Client: What is the target, and where does the antibody sit?

Consultant: It is a CFEM domain-containing extracellular membrane protein from a sordariomyceta fungus. The antibody Fv covers a site made of a helix face, strands and neighbouring loops.

Client: Here is the target: MKFMYLGLLLSATTAYACGDNAYRCKNPDKSVAQMWEVTHKICNNLKEDDCYCSHWAEYYCDPYGDNIQKFKDACVNEGDNWYWNEC

And the starting Fv: VH: EVQLVESGGGLVKPGGSLRLSCAASGFDLDDYAMHWVRQTPEKRLEWVATIGLNPSRTYFPDSVKGRFTISRDNAKNSLYLQMNSLRAEDTAVYYCARGLPEDYPPNIFVMAVWGQGTTVTVSS VL: DIVMTQTPLSLSVTPGQPASISCKSSQRLDIIHGDNFLNWYLQKPGQSPQLLIYYATNRESGVPDRFSGSGSGTDFTLKISRVEAEDVGVYYCMQMLRVPETFGGGTKVEIK

Computed backbone of the complex, before any changes:
Amino acid sequence: MKFMYLGLLLSATTAYACGDNAYRCKNPDKSVAQMWEVTHKICNNLKEDDCYCSHWAEYYCDPYGDNIQKFKDACVNEGDNWYWNEC
Amino acid sequence: EVQLVESGGGLVKPGGSLRLSCAASGFDLDDYAMHWVRQTPEKRLEWVATIGLNPSRTYFPDSVKGRFTISRDNAKNSLYLQMNSLRAEDTAVYYCARGLPEDYPPNIFVMAVWGQGTTVTVSS
Amino acid sequence: DIVMTQTPLSLSVTPGQPASISCKSSQRLDIIHGDNFLNWYLQKPGQSPQLLIYYATNRESGVPDRFSGSGSGTDFTLKISRVEAEDVGVYYCMQMLRVPETFGGGTKVEIK
Repeated sequence: MKFMYLGLLLSATTAYACGDNAYRCKNPDKSVAQMWEVTHKICNNLKEDDCYCSHWAEYYCDPYGDNIQKFKDACVNEGDNWYWNEC
Repeated sequence: EVQLVESGGGLVKPGGSLRLSCAASGFDLDDYAMHWVRQTPEKRLEWVATIGLNPSRTYFPDSVKGRFTISRDNAKNSLYLQMNSLRAEDTAVYYCARGLPEDYPPNIFVMAVWGQGTTVTVSS
Repeated sequence: DIVMTQTPLSLSVTPGQPASISCKSSQRLDIIHGDNFLNWYLQKPGQSPQLLIYYATNRESGVPDRFSGSGSGTDFTLKISRVEAEDVGVYYCMQMLRVPETFGGGTKVEIK
């Protein structure tokens, strides 16, 4: 258990840092801006919030509950070569 | 046409509770992060609370954490601040505020629309 | 917490003359994609705050072009090229990089 880690993590959080279950839509044929437009569209339609993933240095969606799977499904349903990855 | 109108302020004794309301018109509340900001008698501005599009996503400074809760009722197009265990230092004008559209994620904290404010006085 | 320090505390300006307001943050505000997470607000007498500038340099819709923001990192400036009577009020900077979001102490601008 990393109890010292918990204290340090809480003190350094950005205003919109991602939670434990953050995802974005990806497509290897698309630019970063085009992938973000899709991620944001789906996130906003679900009434979920955007967040910053420091691991990948990119913006993600931070869905809750049933909206996690709905987000993932919506990424795939965007068309050929669309998928999702997690923060 | 876009408006925010706060209500529910008043005089309350230390340790008391008060519930502020913010009625939104000209836009759908459920598309925006919403905020409460207060202005002290010394004219300092202090951020008090934020609620995301998801009503479970809430943020507070340590000065009010555990005492204040923020909620939204999207069907009534209204935002609320429940203030418990009030202290003299909570005396302020309370504003609700709306972020910019979340085209770019930090936009939620760009507080572009403000209400007129409602005054809370905590005095023994 | 990020401390925002504004100078001067007040300005008395002859109409038509320029004004300049400084805002300094205790931490860099540009560590995410180079964006400066700093906004400027004006509170006119008897009114609520209004947004002037976001991300240090972007003018909000309806704000006159005599207002301009500049700076990066920890040092930011709001300039009014020719002060008008309607510009009287208190100007606040605000950082939105880290919780808690914090405001500067304000700069009062008056016409003499």

Consultant: All structures and binding effects here come from computation rather than measurement. Numbering is sequential along each chain. HC and LC mark the antibody's heavy and light chains, and unprefixed residues are the target's.

Client: The first trial is LC R98->Q, in CDR-L3. How does it fare?

Consultant: Predicted binding is stronger, and this becomes the working design. Arginine only grazes target T13, T14 and A15, whereas glutamine rests against T13 and hydrogen-bonds to it. A shorter, neutral side chain seems to suit this uncharged stretch.

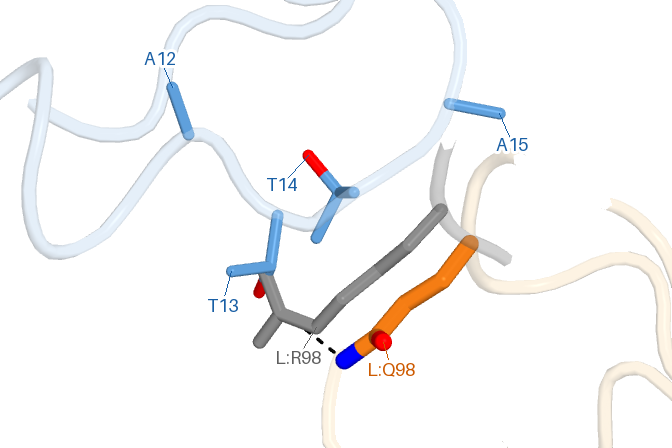
LC R98->Q near target T13, T14 and A15, with the old side chain gray, the new orange and the target blue. Here and below, any dashes link polar atoms that lie close in one sampled model; the text goes by what most predictions agree on, which may be fewer bonds.

Client: What about HC G52->Y, in CDR-H2?

Consultant: It ranks far lower. Glycine lies at the edge of contact with target D49, and tyrosine leaves no reliable model of the complex. There may be no room for a ring.

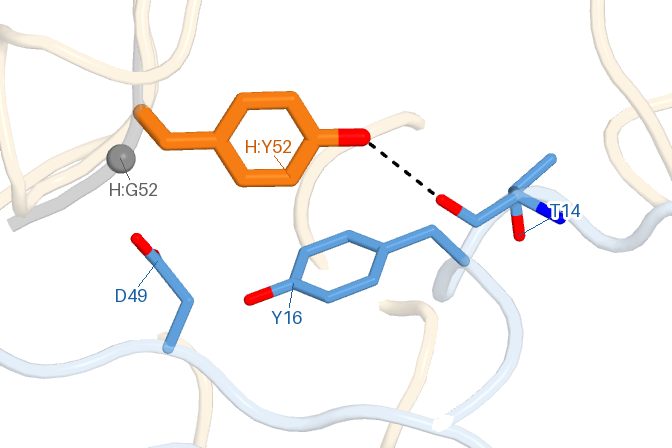
HC G52->Y near target T14, Y16 and D49.

Client: And LC F37->E, in CDR-L1?

Consultant: It is predicted to be neutral and is not kept. Faint contact with target Y59 gives way to a hydrogen bond with Y16, but HC F109 stops packing against Y16, perhaps cancelling the gain.

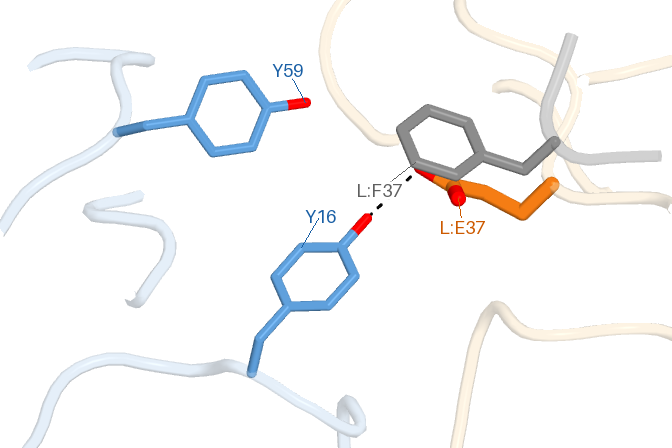
LC F37->E near target Y16 and Y59.

Client: What does LC V99->Y do in CDR-L3?

Consultant: It is predicted to weaken binding. Valine sits against target A15, while the larger tyrosine only skims that loop. The salt bridge from HC D30 to target K47 also disappears.

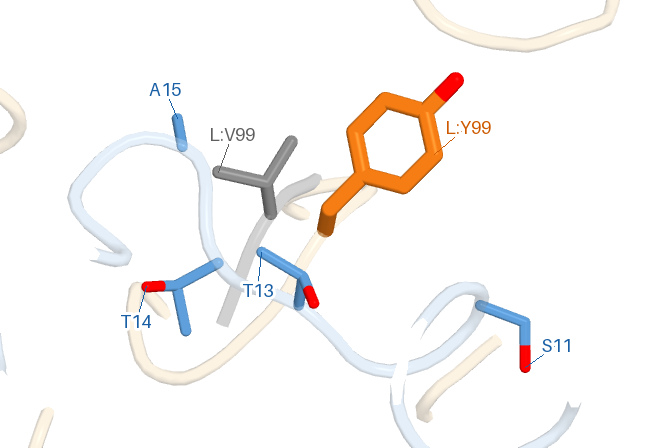
LC V99->Y near target T13, T14 and A15.

Client: How about HC H35->M + HC L53->Q, in CDR-H1 and CDR-H2?

Consultant: The pair ranks worse. Methionine loses histidine's slight contact with target Y16. Glutamine keeps leucine's contacts with K47 and D49, but replaces packing against N44 with a hydrogen bond. Either mutation could be responsible.

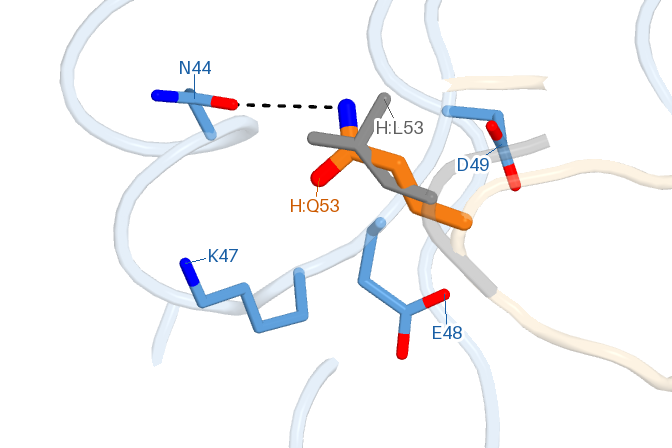
HC L53->Q near target N44, K47 and D49.

Client: And LC F37->I?

Consultant: Predicted binding is weaker. Isoleucine brushes target Y16 instead of Y59, and HC Y104 loses its packing with V32 and W36 and its hydrogen bond to E58. The cost may therefore be indirect.

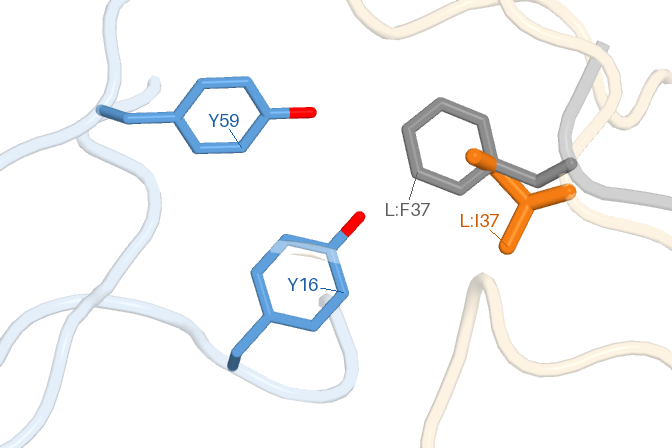
LC F37->I near target Y16 and Y59.

Client: What happens with LC F37->Y?

Consultant: It ranks far worse. Tyrosine adds only a hydroxyl to a ring that hardly meets the target, yet no dependable binding arrangement emerges, so contacts cannot explain the drop.

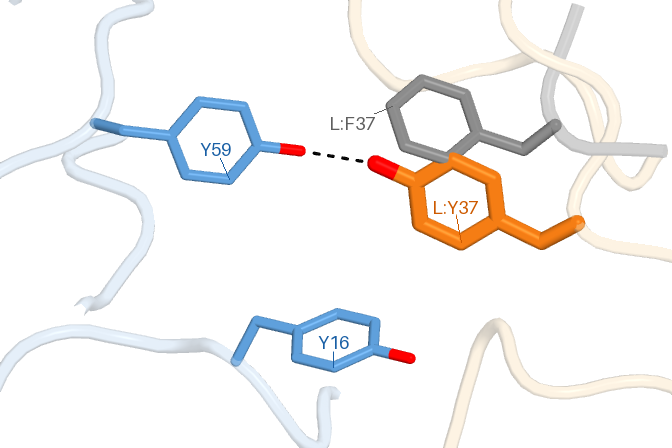
LC F37->Y near target Y16 and Y59.

Client: How about HC E102->H + LC M96->H, in CDR-H3 and CDR-L3?

Consultant: Together they are predicted to be beneficial, and both join the working design. At HC 102, histidine keeps the packing against target H40 and hydrogen-bonds to D50, where glutamate puts two negative charges close together. At LC 96, a marginal contact with A15 gives way to a hydrogen bond with Y16. Relief of repulsion plausibly helps, but this trial cannot divide the credit.

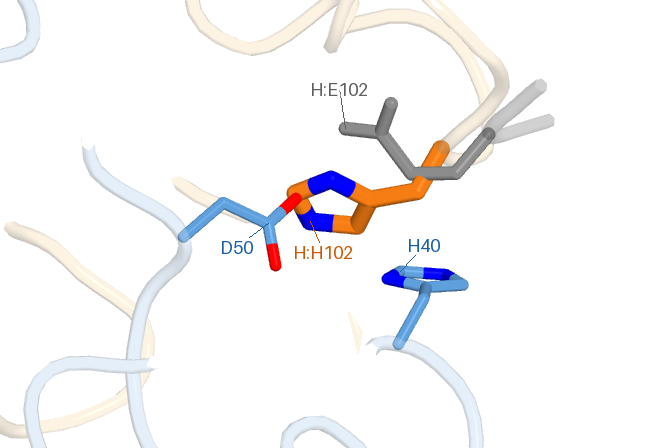
HC E102->H near target H40 and D50.

Client: And HC R57->N, in CDR-H2?

Consultant: It ranks higher and is carried forward. Arginine lies against target D49 and forms a salt bridge with D62. Asparagine gives that up for a hydrogen bond to D49, while HC H102 gains one to H40. A short polar contact may be worth more here than a salt bridge from a long, flexible side chain.

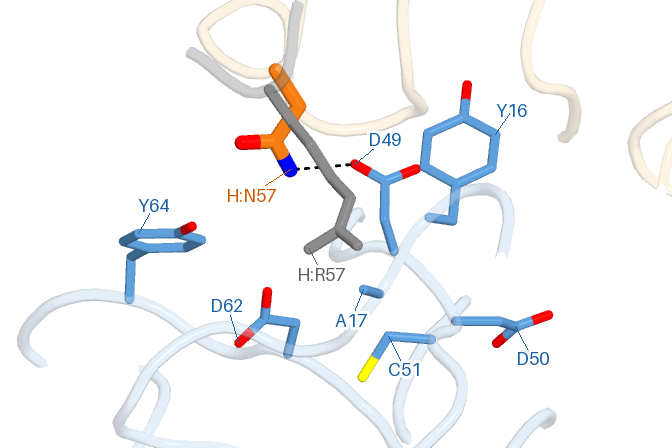
HC R57->N near target D49 and D62.

Client: What does HC Y104->W do in CDR-H3?

Consultant: It is predicted to be deleterious. Tyrosine nestles among target V32, W36, E58 and Y59 and hydrogen-bonds to E58. Tryptophan, bulkier and lacking the hydroxyl, retains only W36 and Y59.

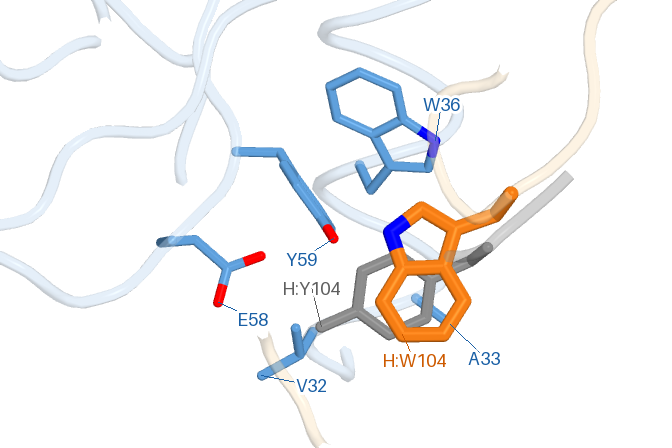
HC Y104->W near target V32, W36, E58 and Y59.

Client: And HC Y104->I?

Consultant: That ranks far lower. Of tyrosine's contacts, only a glancing one with target W36 survives. The short, branched side chain probably cannot span a surface that an aromatic ring can.

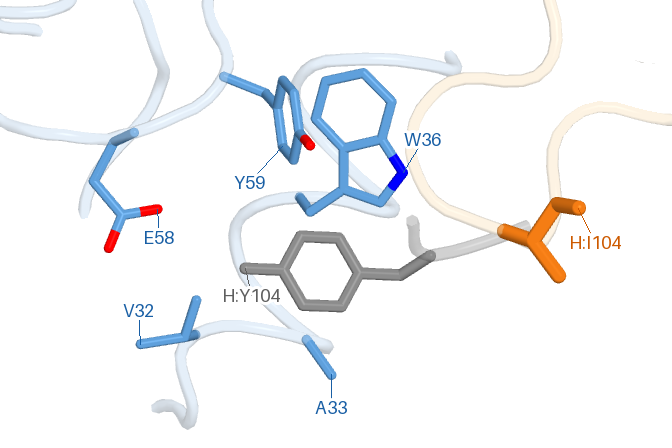
HC Y104->I near target V32, W36, E58 and Y59.

Client: How does LC F37->G fare?

Consultant: It ranks lower. Removing the ring ends the faint contact with target Y59, and nearby LC I32 and LC H33 lose their packing against Y52 and E58, respectively. Phenylalanine may help shape the loop, although glutamate's neutral result shows that a ring is not essential.

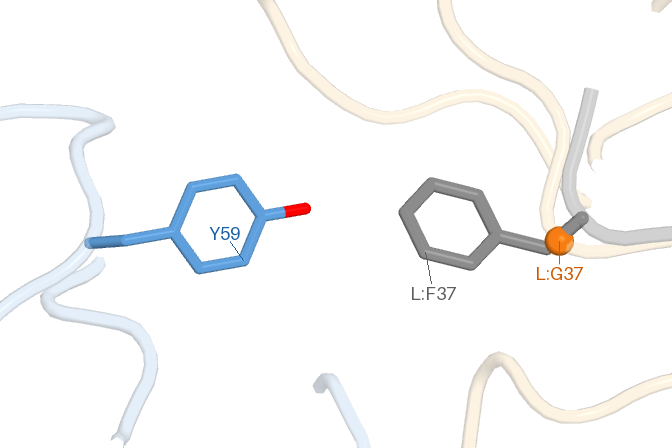
LC F37->G near target Y59.

Client: What about LC Q98->Y?

Consultant: Predicted binding is weaker. Tyrosine lies against target T14 instead of T13, and HC D31 loses a backbone hydrogen bond to N44. New packing elsewhere apparently does not compensate.

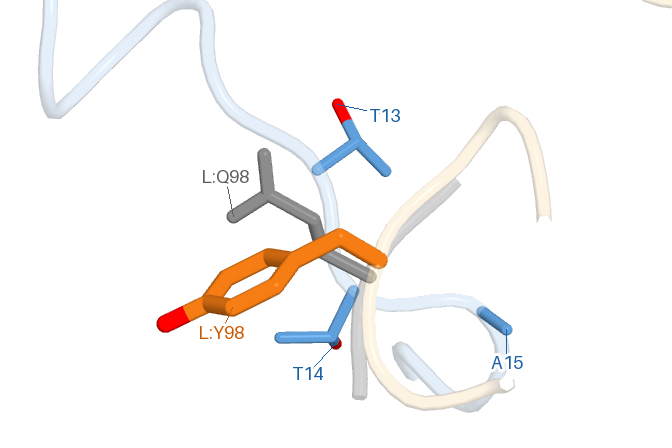
LC Q98->Y near target T13, T14 and A15.

Client: And HC Y59->M + HC I108->M, in CDR-H2 and CDR-H3?

Consultant: This pair is predicted to weaken binding. At HC 59, tyrosine has no lasting target contact and methionine just reaches A15. At HC 108, isoleucine's packing against Y16 dwindles to a light touch. That loss is a plausible cause, but neither mutation is tested alone.

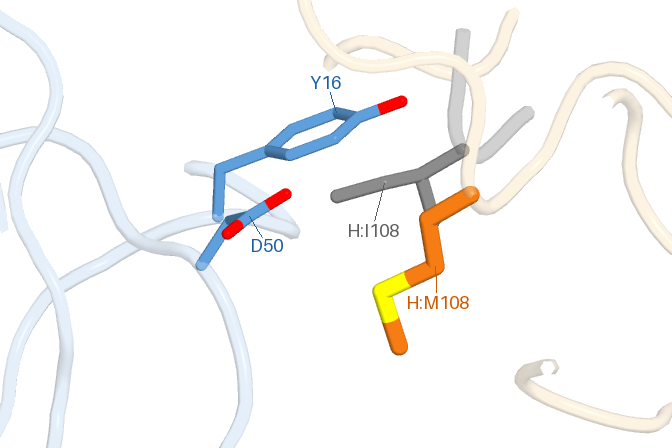
HC I108->M near target Y16 and D50.

Client: What happens with HC H102->D?

Consultant: It ranks worse. Aspartate keeps the packing and hydrogen bond with target H40, but loses W36 and brings a negative charge back beside D50. This single change supports the idea that histidine suits the spot better than an acid.

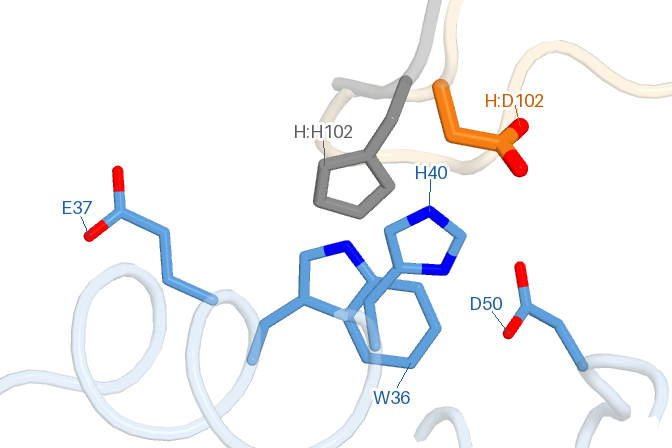
HC H102->D near target W36, H40 and D50.

Client: And LC H33->Y, in CDR-L1?

Consultant: Predicted binding is far weaker. Like histidine, tyrosine hydrogen-bonds to the backbone of target A57 and rests against E58. It adds packing with Y52 and A57 and a hydrogen bond to E58, while HC H102 loses its packing with W36. These contacts do not explain so large a fall.

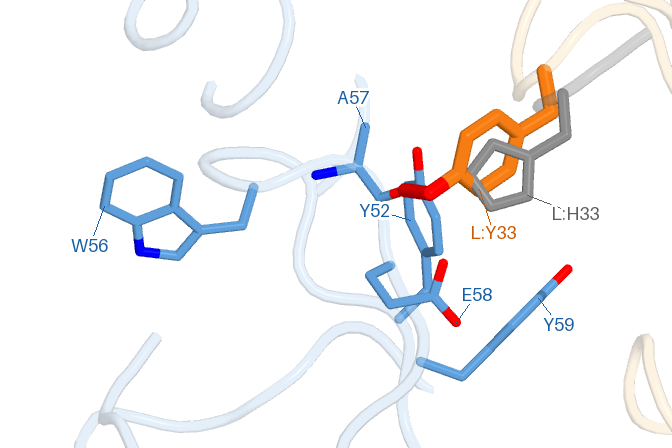
LC H33->Y near target Y52, A57 and E58.

Client: Which design ranks highest overall?

Consultant: The one carrying LC R98->Q + HC E102->H + LC M96->H + HC R57->N. It ranks far higher than the start, and its interface is confidently predicted. Its sequence is: VH: EVQLVESGGGLVKPGGSLRLSCAASGFDLDDYAMHWVRQTPEKRLEWVATIGLNPSNTYFPDSVKGRFTISRDNAKNSLYLQMNSLRAEDTAVYYCARGLPHDYPPNIFVMAVWGQGTTVTVSS VL: DIVMTQTPLSLSVTPGQPASISCKSSQRLDIIHGDNFLNWYLQKPGQSPQLLIYYATNRESGVPDRFSGSGSGTDFTLKISRVEAEDVGVYYCMQHLQVPETFGGGTKVEIK

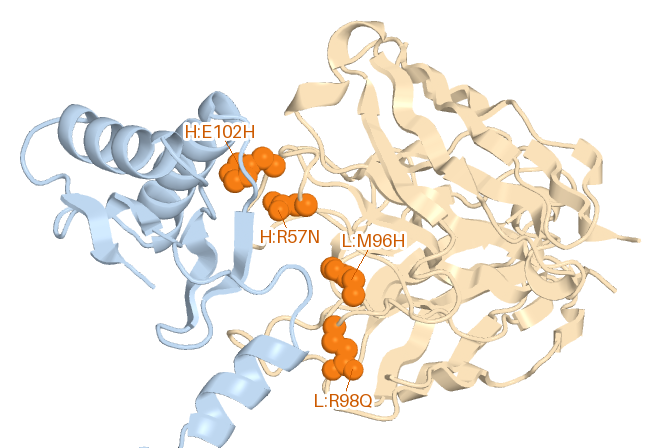
The whole final complex, with the target pale blue, the binder pale orange and side chains that differ from the start as orange spheres.

Client: So what does this target want from a binder?

Consultant: The predictions favor a CDR-H3 that covers the target's aromatic residues: tyrosine at HC 104 across W36 and Y59, with a hydrogen bond to E58, histidine at HC 102 against W36 and H40, prolines at HC 105 and HC 106 against Y59, and hydrophobic HC I108 and HC F109 against Y16.

Around that core, they favor acidic HC D30 and HC D31 paired with target K47, HC L53 and HC N54 along the K47 to D49 loop, and a short amide at HC 57 for D49. On the light chain, glutamine suits LC 98 beside T13, compact valine suits LC 99 beside A15, and histidine suits LC 33 beside A57. LC H96 is retained, though its own contribution is uncertain.

They disfavor an acid facing target D50, tyrosine in place of HC G52, and tryptophan or isoleucine at HC 104. Tyrosine also ranks poorly at LC 33, LC 37, LC 98 and LC 99, so extra bulk, even when it adds contacts, is no assurance of stronger predicted binding.